# Interface mutations in a minibinder against a DUF4440 domain-containing protein

Target, a DUF4440 domain-containing protein from Actinomycetes: MGTAQGDLVAALHEAEQRLQTAVRSGDVEVLDVLMDDRAVYTGPDGRSFTKDEDLTAHRSRALAVDVLDQHDLQVTVVGATGVTRLLASLQGTAAGTPFAARLRYTRTWVHTDGIWRVLAAHASAAPDTLPGLSAAE

Starting minibinder, 77 residues: SRDERNAIGFVREVFRAAGLGTEEELARYARAAVSFIASQSPDVFEKLLELYRASEAGDPTAKDQALDLVLLVFMIN

A model of the two together, with the target as the first chain:
């Protein structure tokens, strides 16, 4: 009885991995597939973006992400709705400038036509005292 | 500090030029973004100040570069 549910949960785990890979490589074609056309993202500065704005921003410049560590991934599926929650620690360069960030994400996903697509996402700043990358050595 | 205030004002102008909110929202977004950047990524903060100074000196690409920098930092979905 949980086999169909388990398949959807496994697929959402995979969708999160595809999303992470696409963000790390700037793969706008994969990002386009993984996002519902109505998707709205809200960043840690409180600003929201549409899908078109997000894709345009990715298309305009390469982001080099050297480290992207996902921690504490939690997946919940109810019918065709999925919620993922995770902590991401990342380092890289943005237009040649070194950066680091620690972000907590909540994403809402919808399953349509055999795939999961992000419908909404919110990132907030994680505290400086997180045991992940900020506490490393 | 004067540098933080300058960066906030600059980022507000960058967001305005990009149409990224109402006037009230732009002030909040810019303050939150600069506060986060200044506390988390000193190298990004210094680059942002460099771009501010370039914009003051008439570089027509400085605001677009600043927008890309800020968006890339916050666009990890």
């Amino acid at each position: 009885m949980g086999t169909a549910q388990g398949d959807l949960v496994a697929a959402l785990h995979e969708a999160e991995q595809r999303l992470q890979t696409a963000v790390r490589s700037g793969d706008v074609e994969v990002l386009d597939v993984l996002m519902d056309d109505r998707a709205v993202y809200t960043g840690p500065d409180g600003r929201s973006f549409t899908k078109d704005e997000d894709l345009t921003a990715h298309r305009s410049r390469a982001l080099a992400v050297d480290v992207l560590d996902q921690h504490d991934l939690q997946v919940t599926v109810v019918g065709a709705t999925g919620v993922t929650r995770l902590l991401a620690s990342l380092q890289g360069t943005a237009a040649g400038t070194p950066f680091a960030a620690r972000l907590r994400y909540t994403r809402t996903w919808v399953h349509t036509d055999g795939i999961w697509r992000v419908l909404a996402a919110h990132a907030s700043a994680a505290p400086d005292t997180l045991p992940g990358l900020s506490a490393a050595e | 500090s004067r540098d933080e205030r300058n960066a906030i004002g600059f980022v507000r102008e960058v967001f305005r030029a990009a149409g990224l909110g109402t006037e009230e929202e732009l002030a909040r977004y810019a303050r939150a973004a600069v506060s986060f950047i200044a506390s988390q990524s000193p190298d990004v903060f210094e680059k942002l100040l460099e771009l501010y100074r370039a914009s003051e000196a008439g570089d027509p690409t400085a605001k677009d570069q600043a927008l890309d920098l800020v968006l890339l930092v916050f666009m990890i979905n």

The site spans target strands and loops, with a helical edge. Binder helix 2 lies against target Asp45, Arg47 and a nonpolar patch of Ala101, Leu103 and Ala125. Helix 3 meets target Thr97 to Phe99, while helix 4 and the tail reach target Tyr41, Phe49, Leu63, Ala94 and Tyr105.

All structures and effects are computed, and none is confirmed by experiment. Each step mutates the incumbent, the best design so far, and is compared with it.

## Leu71→Phe

Leu71→Phe in helix 4 leaves predicted affinity about the same. Leucine rests against target Phe49, and the ring also reaches target Arg47, but the added surface brings no evident benefit. The starting design remains the incumbent.

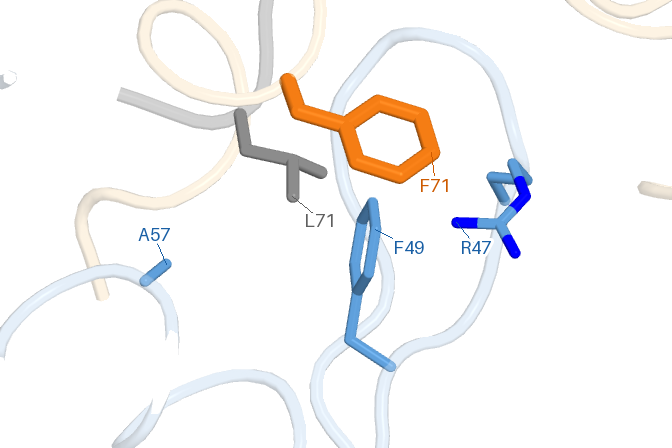
Leu71→Phe, with the old side chain gray, the new one orange, and target Arg47, Phe49 and Ala57 blue. The close-ups each come from a single predicted structure, whose polar contacts are dashed; the text follows the consensus of the predictions, so the two can differ.

## Asp43→Pro

With Asp43→Pro in helix 3, predicted affinity holds steady, and the mutation is not kept. Aspartate leans on target Pro98, whereas proline only grazes it, and binder Val44 leaves target Thr97. These contacts appear dispensable.

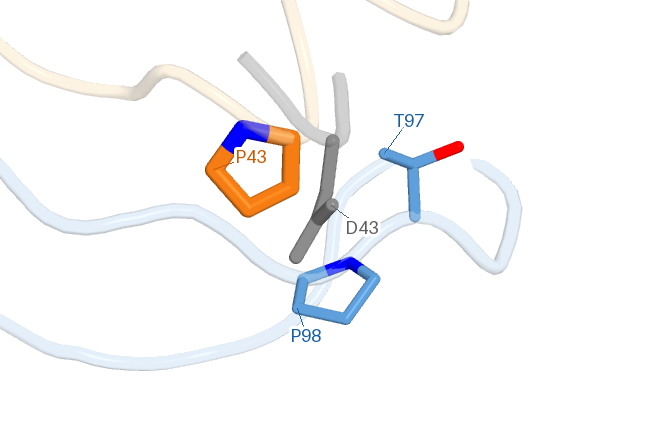
Asp43→Pro beside target Thr97 and Pro98.

## Leu72→Phe

Leu72→Phe in helix 4 makes little difference to predicted affinity, so leucine stays. The ring keeps target Leu63 and trades target Ala94 for Phe99, amid gains and losses elsewhere. Either hydrophobic side chain seems to suit this nonpolar surface.

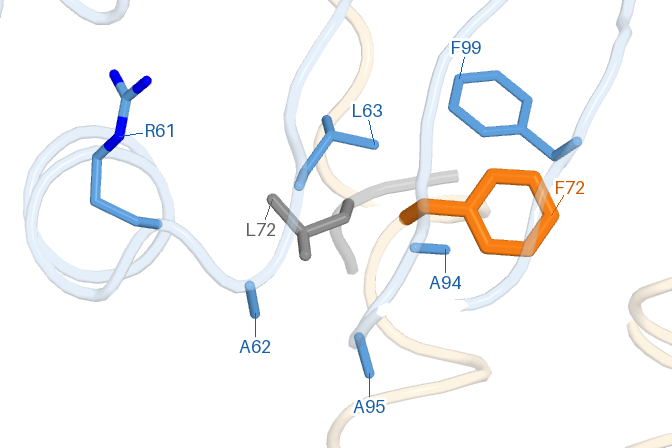
Leu72→Phe among target Leu63, Ala94 and Phe99.

## Ala33→Val/Met75→Val

After Ala33→Val/Met75→Val, predicted affinity is essentially unchanged. In helix 2, Val33 settles against target Asp45, which alanine only brushes. In helix 4, Val75 retains methionine's contact with target Phe49 and adds Asp54 and Ala57. The extra packing yields no net gain, and neither mutation is kept.

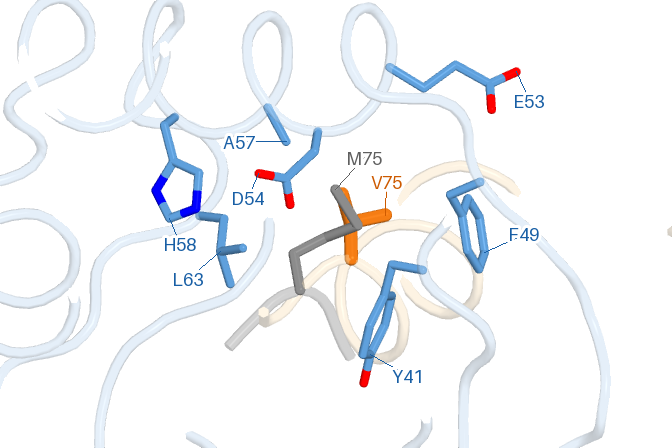
Met75→Val near target Phe49, Asp54 and Ala57.

## Gln40→Ile/Asp43→Glu

Gln40→Ile/Asp43→Glu, in helices 2 and 3, lowers predicted affinity and is set aside. Beforehand, Gln40 skims target Ala100, Arg102 and Ala126, and Asp43 touches target Pro98. The variant cannot be placed reliably on the target, so contacts cannot explain the loss or assign it to either mutation.

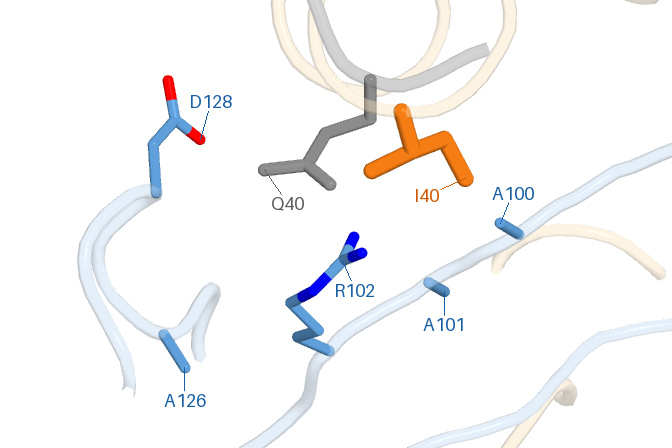
Gln40→Ile, overlaid on the earlier design's pose, near target Ala100, Arg102 and Ala126.

## Leu71→Ser

With Leu71→Ser in helix 4, predicted affinity rises sharply, and the variant becomes the incumbent. Serine still touches target Phe49 and adds a hydrogen bond to target Arg47. Its hydroxyl offers arginine a polar partner that neither leucine nor phenylalanine can supply, which probably accounts for the gain.

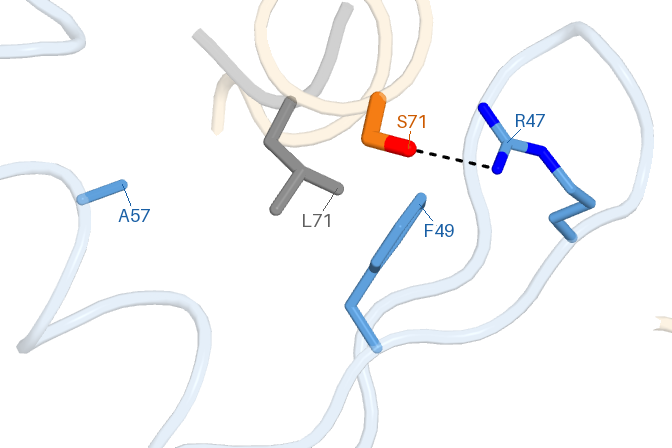
Leu71→Ser with target Arg47, Phe49 and Ala57.

## Ala32→Asn/Asp68→Glu

Ala32→Asn/Asp68→Glu gives higher predicted affinity, and both mutations are carried forward. In helix 2, Asn32 lies against target Asp45 as alanine does, but brings a polar amide. In helix 4, the longer Glu68 reaches target Ala95, where aspartate has no stable contact. Either mutation, or both, could be responsible.

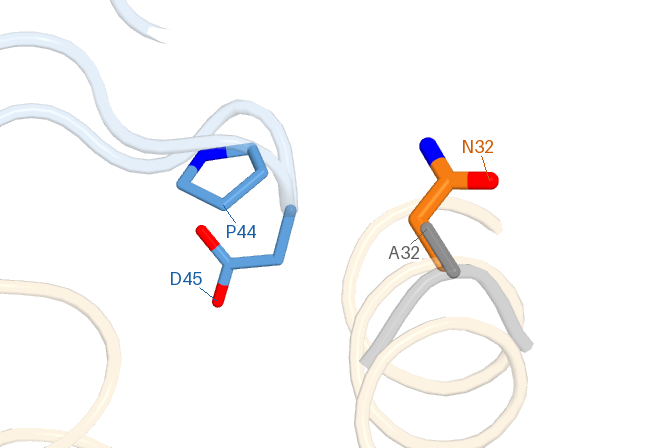
Ala32→Asn beside target Pro44 and Asp45.

## Asn32→Tyr

After Asn32→Tyr in helix 2, predicted affinity falls, so asparagine stays. Tyrosine keeps target Asp45 and adds Pro44 and Leu133, but binder Phe15 and Tyr29 both lose target Arg47. The bulky ring may gain its own contacts at the expense of neighboring packing.

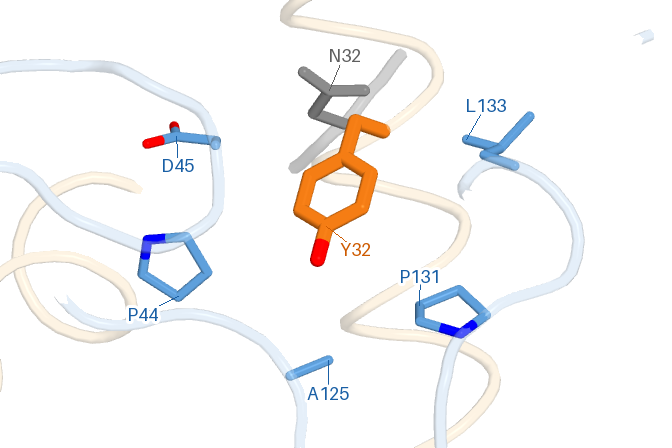
Asn32→Tyr with target Pro44, Asp45 and Leu133.

## Phe36→Tyr

Phe36→Tyr in helix 2 lowers predicted affinity and is dropped. Phenylalanine covers target Pro44, Ala101, Leu103 and Ala125. Tyrosine loses target Pro44 and hydrogen-bonds to the backbone of target Arg102, while binder Gln40 stops packing against target Ala101 and Arg102. The new bond may not repay the cost of putting a hydroxyl on this nonpolar patch.

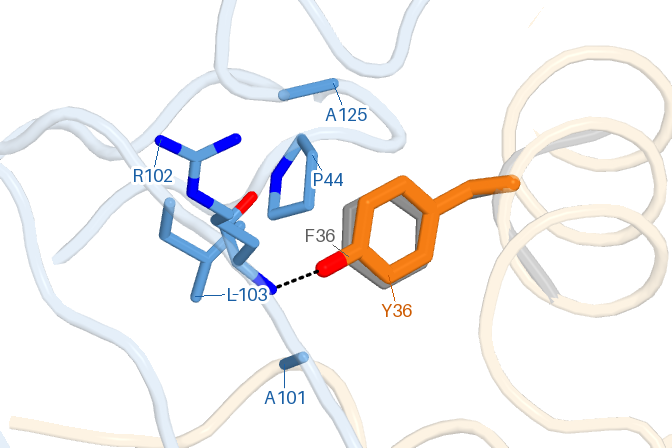
Phe36→Tyr against target Ala101, Arg102, Leu103 and Ala125.

## Leu72→Lys

With Leu72→Lys in helix 4, predicted affinity falls steeply, and the incumbent stands. Leucine sits among target Ala57, Ala62, Leu63, Ala94 and Ala95. Lysine loses target Leu63 and Ala95, and binder Met75 leaves target Glu53 and Asp54. Since phenylalanine is tolerated here, burying a charge is the likely penalty.

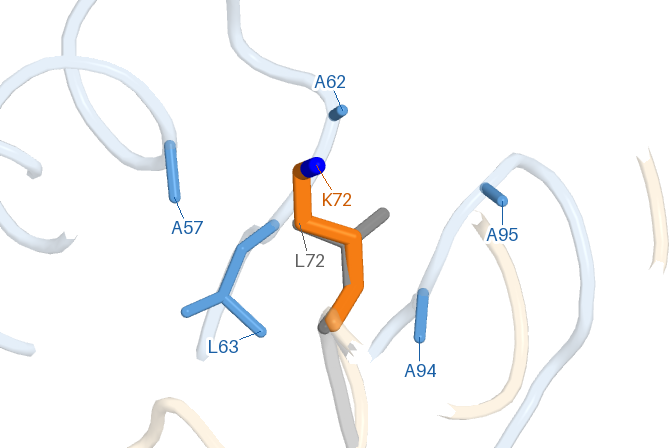
Leu72→Lys among target Ala57, Ala62, Leu63, Ala94 and Ala95.

## Ser71→Gly

For Ser71→Gly in helix 4, predicted affinity is lower, and serine is retained. Glycine loses the hydrogen bond to target Arg47 and makes only glancing contact. This supports a role for the hydroxyl, although glycine may also loosen the helix.

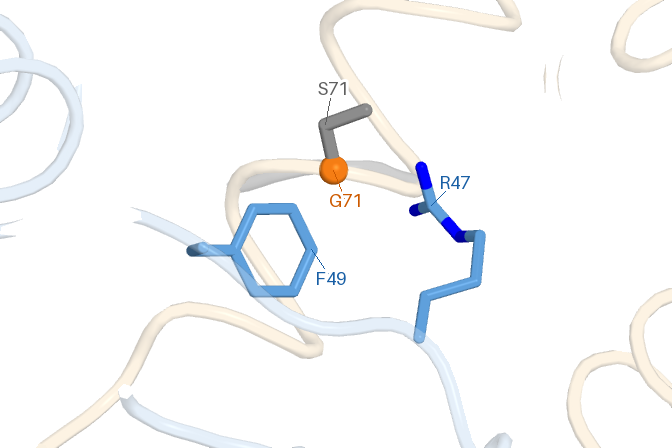
Ser71→Gly beside target Arg47 and Phe49.

## Phe36→Asp

Phe36→Asp in helix 2 brings predicted affinity down and is discarded. Aspartate loses the ring's contacts with target Ala101 and Leu103 and scarcely reaches Pro44 and Ala125. As with tyrosine, a polar group seems poorly matched to this patch.

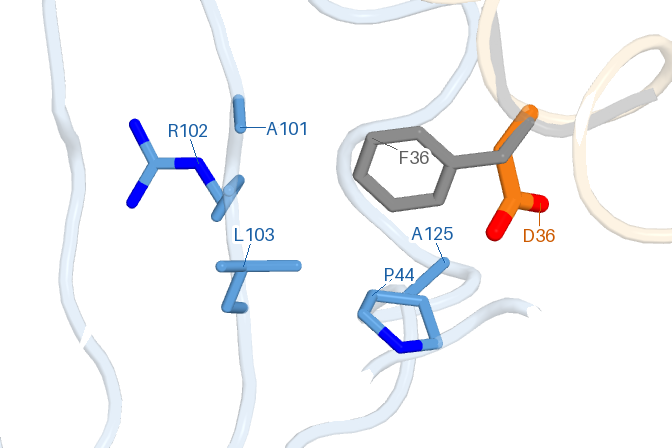
Phe36→Asp near target Pro44, Ala101, Leu103 and Ala125.

## Val44→Tyr

After Val44→Tyr in helix 3, predicted affinity is much lower, so valine stays. Valine touches target Phe99, and tyrosine also spreads onto target Ala94 and Thr97. Despite other new contacts, binder Gln40, Asp43 and Leu69 lose their packing against target Arg102, Pro98 and Ala94, respectively, suggesting that the ring crowds the interface.

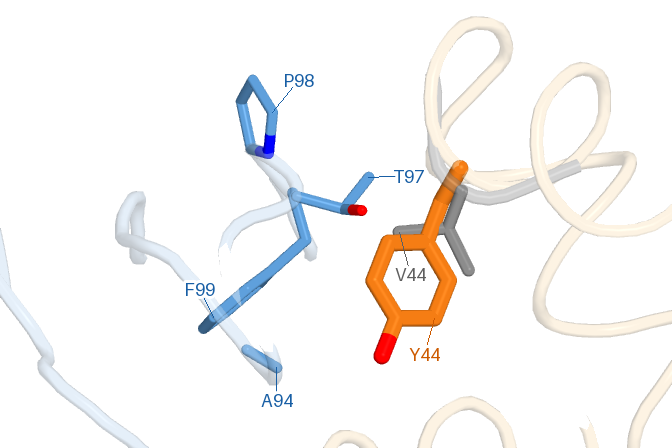
Val44→Tyr with target Ala94, Thr97, Pro98 and Phe99.

## Asp43→Phe

Asp43→Phe in helix 3 reduces predicted affinity and is not kept. Both side chains touch target Pro98, so the contacts do not explain the result. A large hydrophobic ring may be poorly buried here.

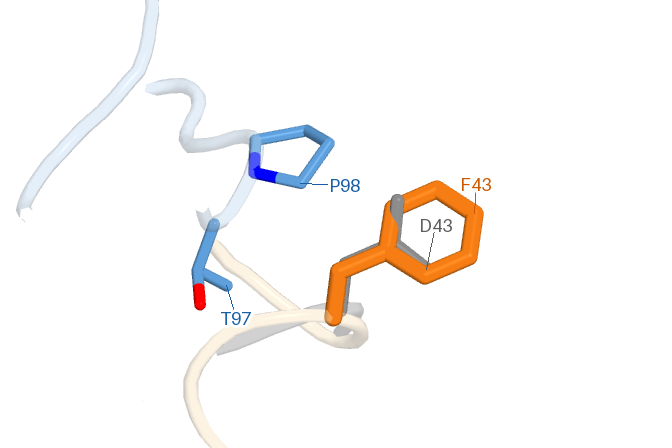
Asp43→Phe beside target Thr97 and Pro98.

## Ile76→Tyr

With Ile76→Tyr in the tail, predicted affinity stays about level, and isoleucine remains. Isoleucine touches target Leu63 and Phe99, with backbone hydrogen bonds to target Tyr41 and Tyr105. Tyrosine instead lies against target Leu90, Leu103 and Tyr105, and this packing may offset the lost interactions.

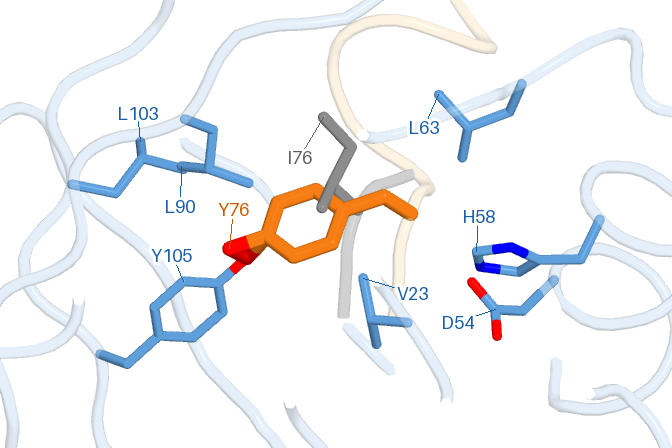
Ile76→Tyr among target Leu63, Leu90, Leu103 and Tyr105.

## Phe74→Met

Phe74→Met in helix 4 raises predicted affinity and joins the incumbent. Both side chains contact target Pro44, Asp45 and Phe49. Nearby, binder Ile76 gains target Leu103, while binder Leu72 and Met75 shed some contacts. Flexible methionine may fit the same surface more easily, though the contacts leave the cause open.

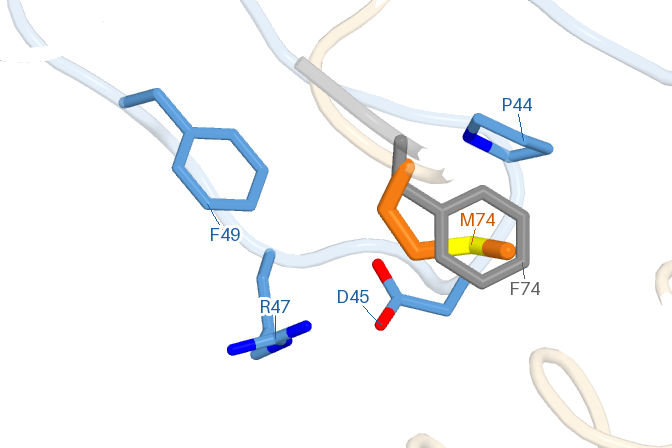
Phe74→Met against target Pro44, Asp45 and Phe49.

## Phe36→Val

Phe36→Val in helix 2 leaves predicted affinity roughly where it is, and phenylalanine stays. Of the ring's partners, valine keeps only target Ala125. Given the losses with tyrosine and aspartate, nonpolar character appears to matter more here than size.

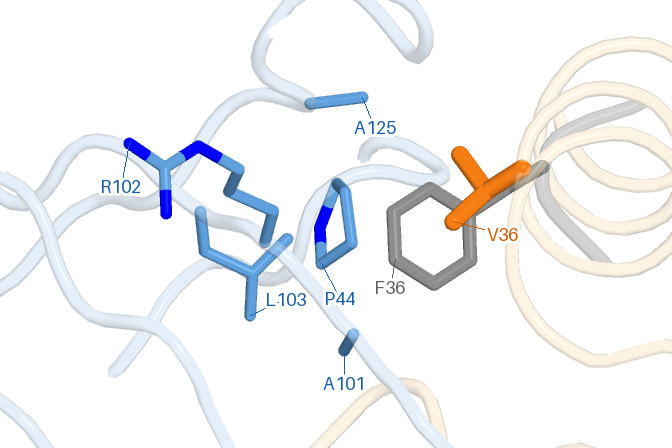
Phe36→Val near target Pro44, Ala101, Leu103 and Ala125.

## Val70→Trp

With Val70→Trp in helix 4, predicted affinity falls sharply, and the mutation is rejected. Valine only brushes target Arg47. Tryptophan hydrogen-bonds to target Asp45, but binder Leu20 loses target Arg47. The large indole may disturb packing around that arginine.

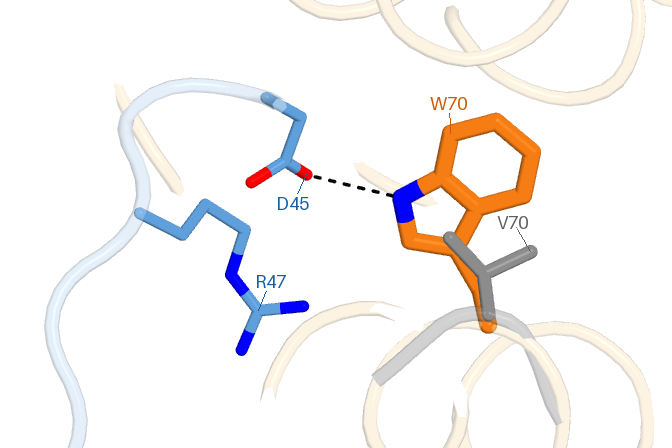
Val70→Trp beside target Asp45 and Arg47.

## Ala32→Asn/Asp68→Glu/Leu71→Ser/Phe74→Met

The best design in the series combines these mutations, and its predicted affinity is far higher than that of the start. Its interface is modelled with confidence.

Final sequence: SRDERNAIGFVREVFRAAGLGTEEELARYARNAVSFIASQSPDVFEKLLELYRASEAGDPTAKDQALELVSLVMMIN

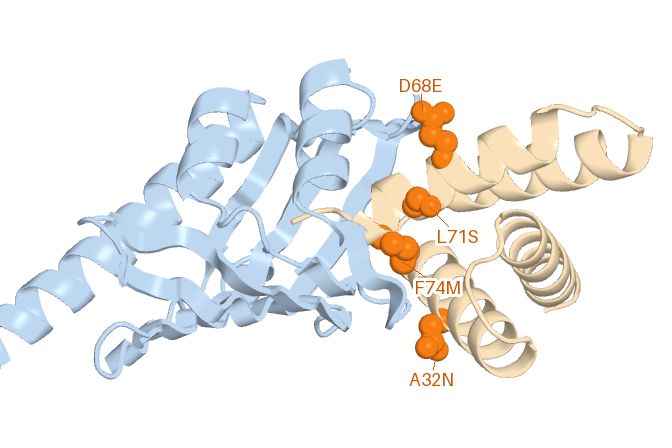
The whole final complex, with the target pale blue, the binder pale orange and side chains that differ from the start as orange spheres.

## What this target wants from a binder

The predictions favor a small hydrogen-bonding side chain, serine, at binder position 71, facing target Arg47, with binder Phe15, Leu20 and Tyr29 packed around that arginine. They favor nonpolar residues at position 72 (leucine or phenylalanine) and position 36 (phenylalanine or valine), methionine over phenylalanine at 74, and compact valine at 44. Binder Asn32 and Glu68 are supported only as a pair, while position 76 accepts isoleucine or tyrosine.

The predictions most strongly disfavor lysine at binder position 72 and large aromatics at 44 and 70. They also count against polar groups at 36, bulky rings at 32 and 43, and glycine at 71. Extra contacts alone do not reliably raise predicted affinity, especially when neighboring residues lose theirs.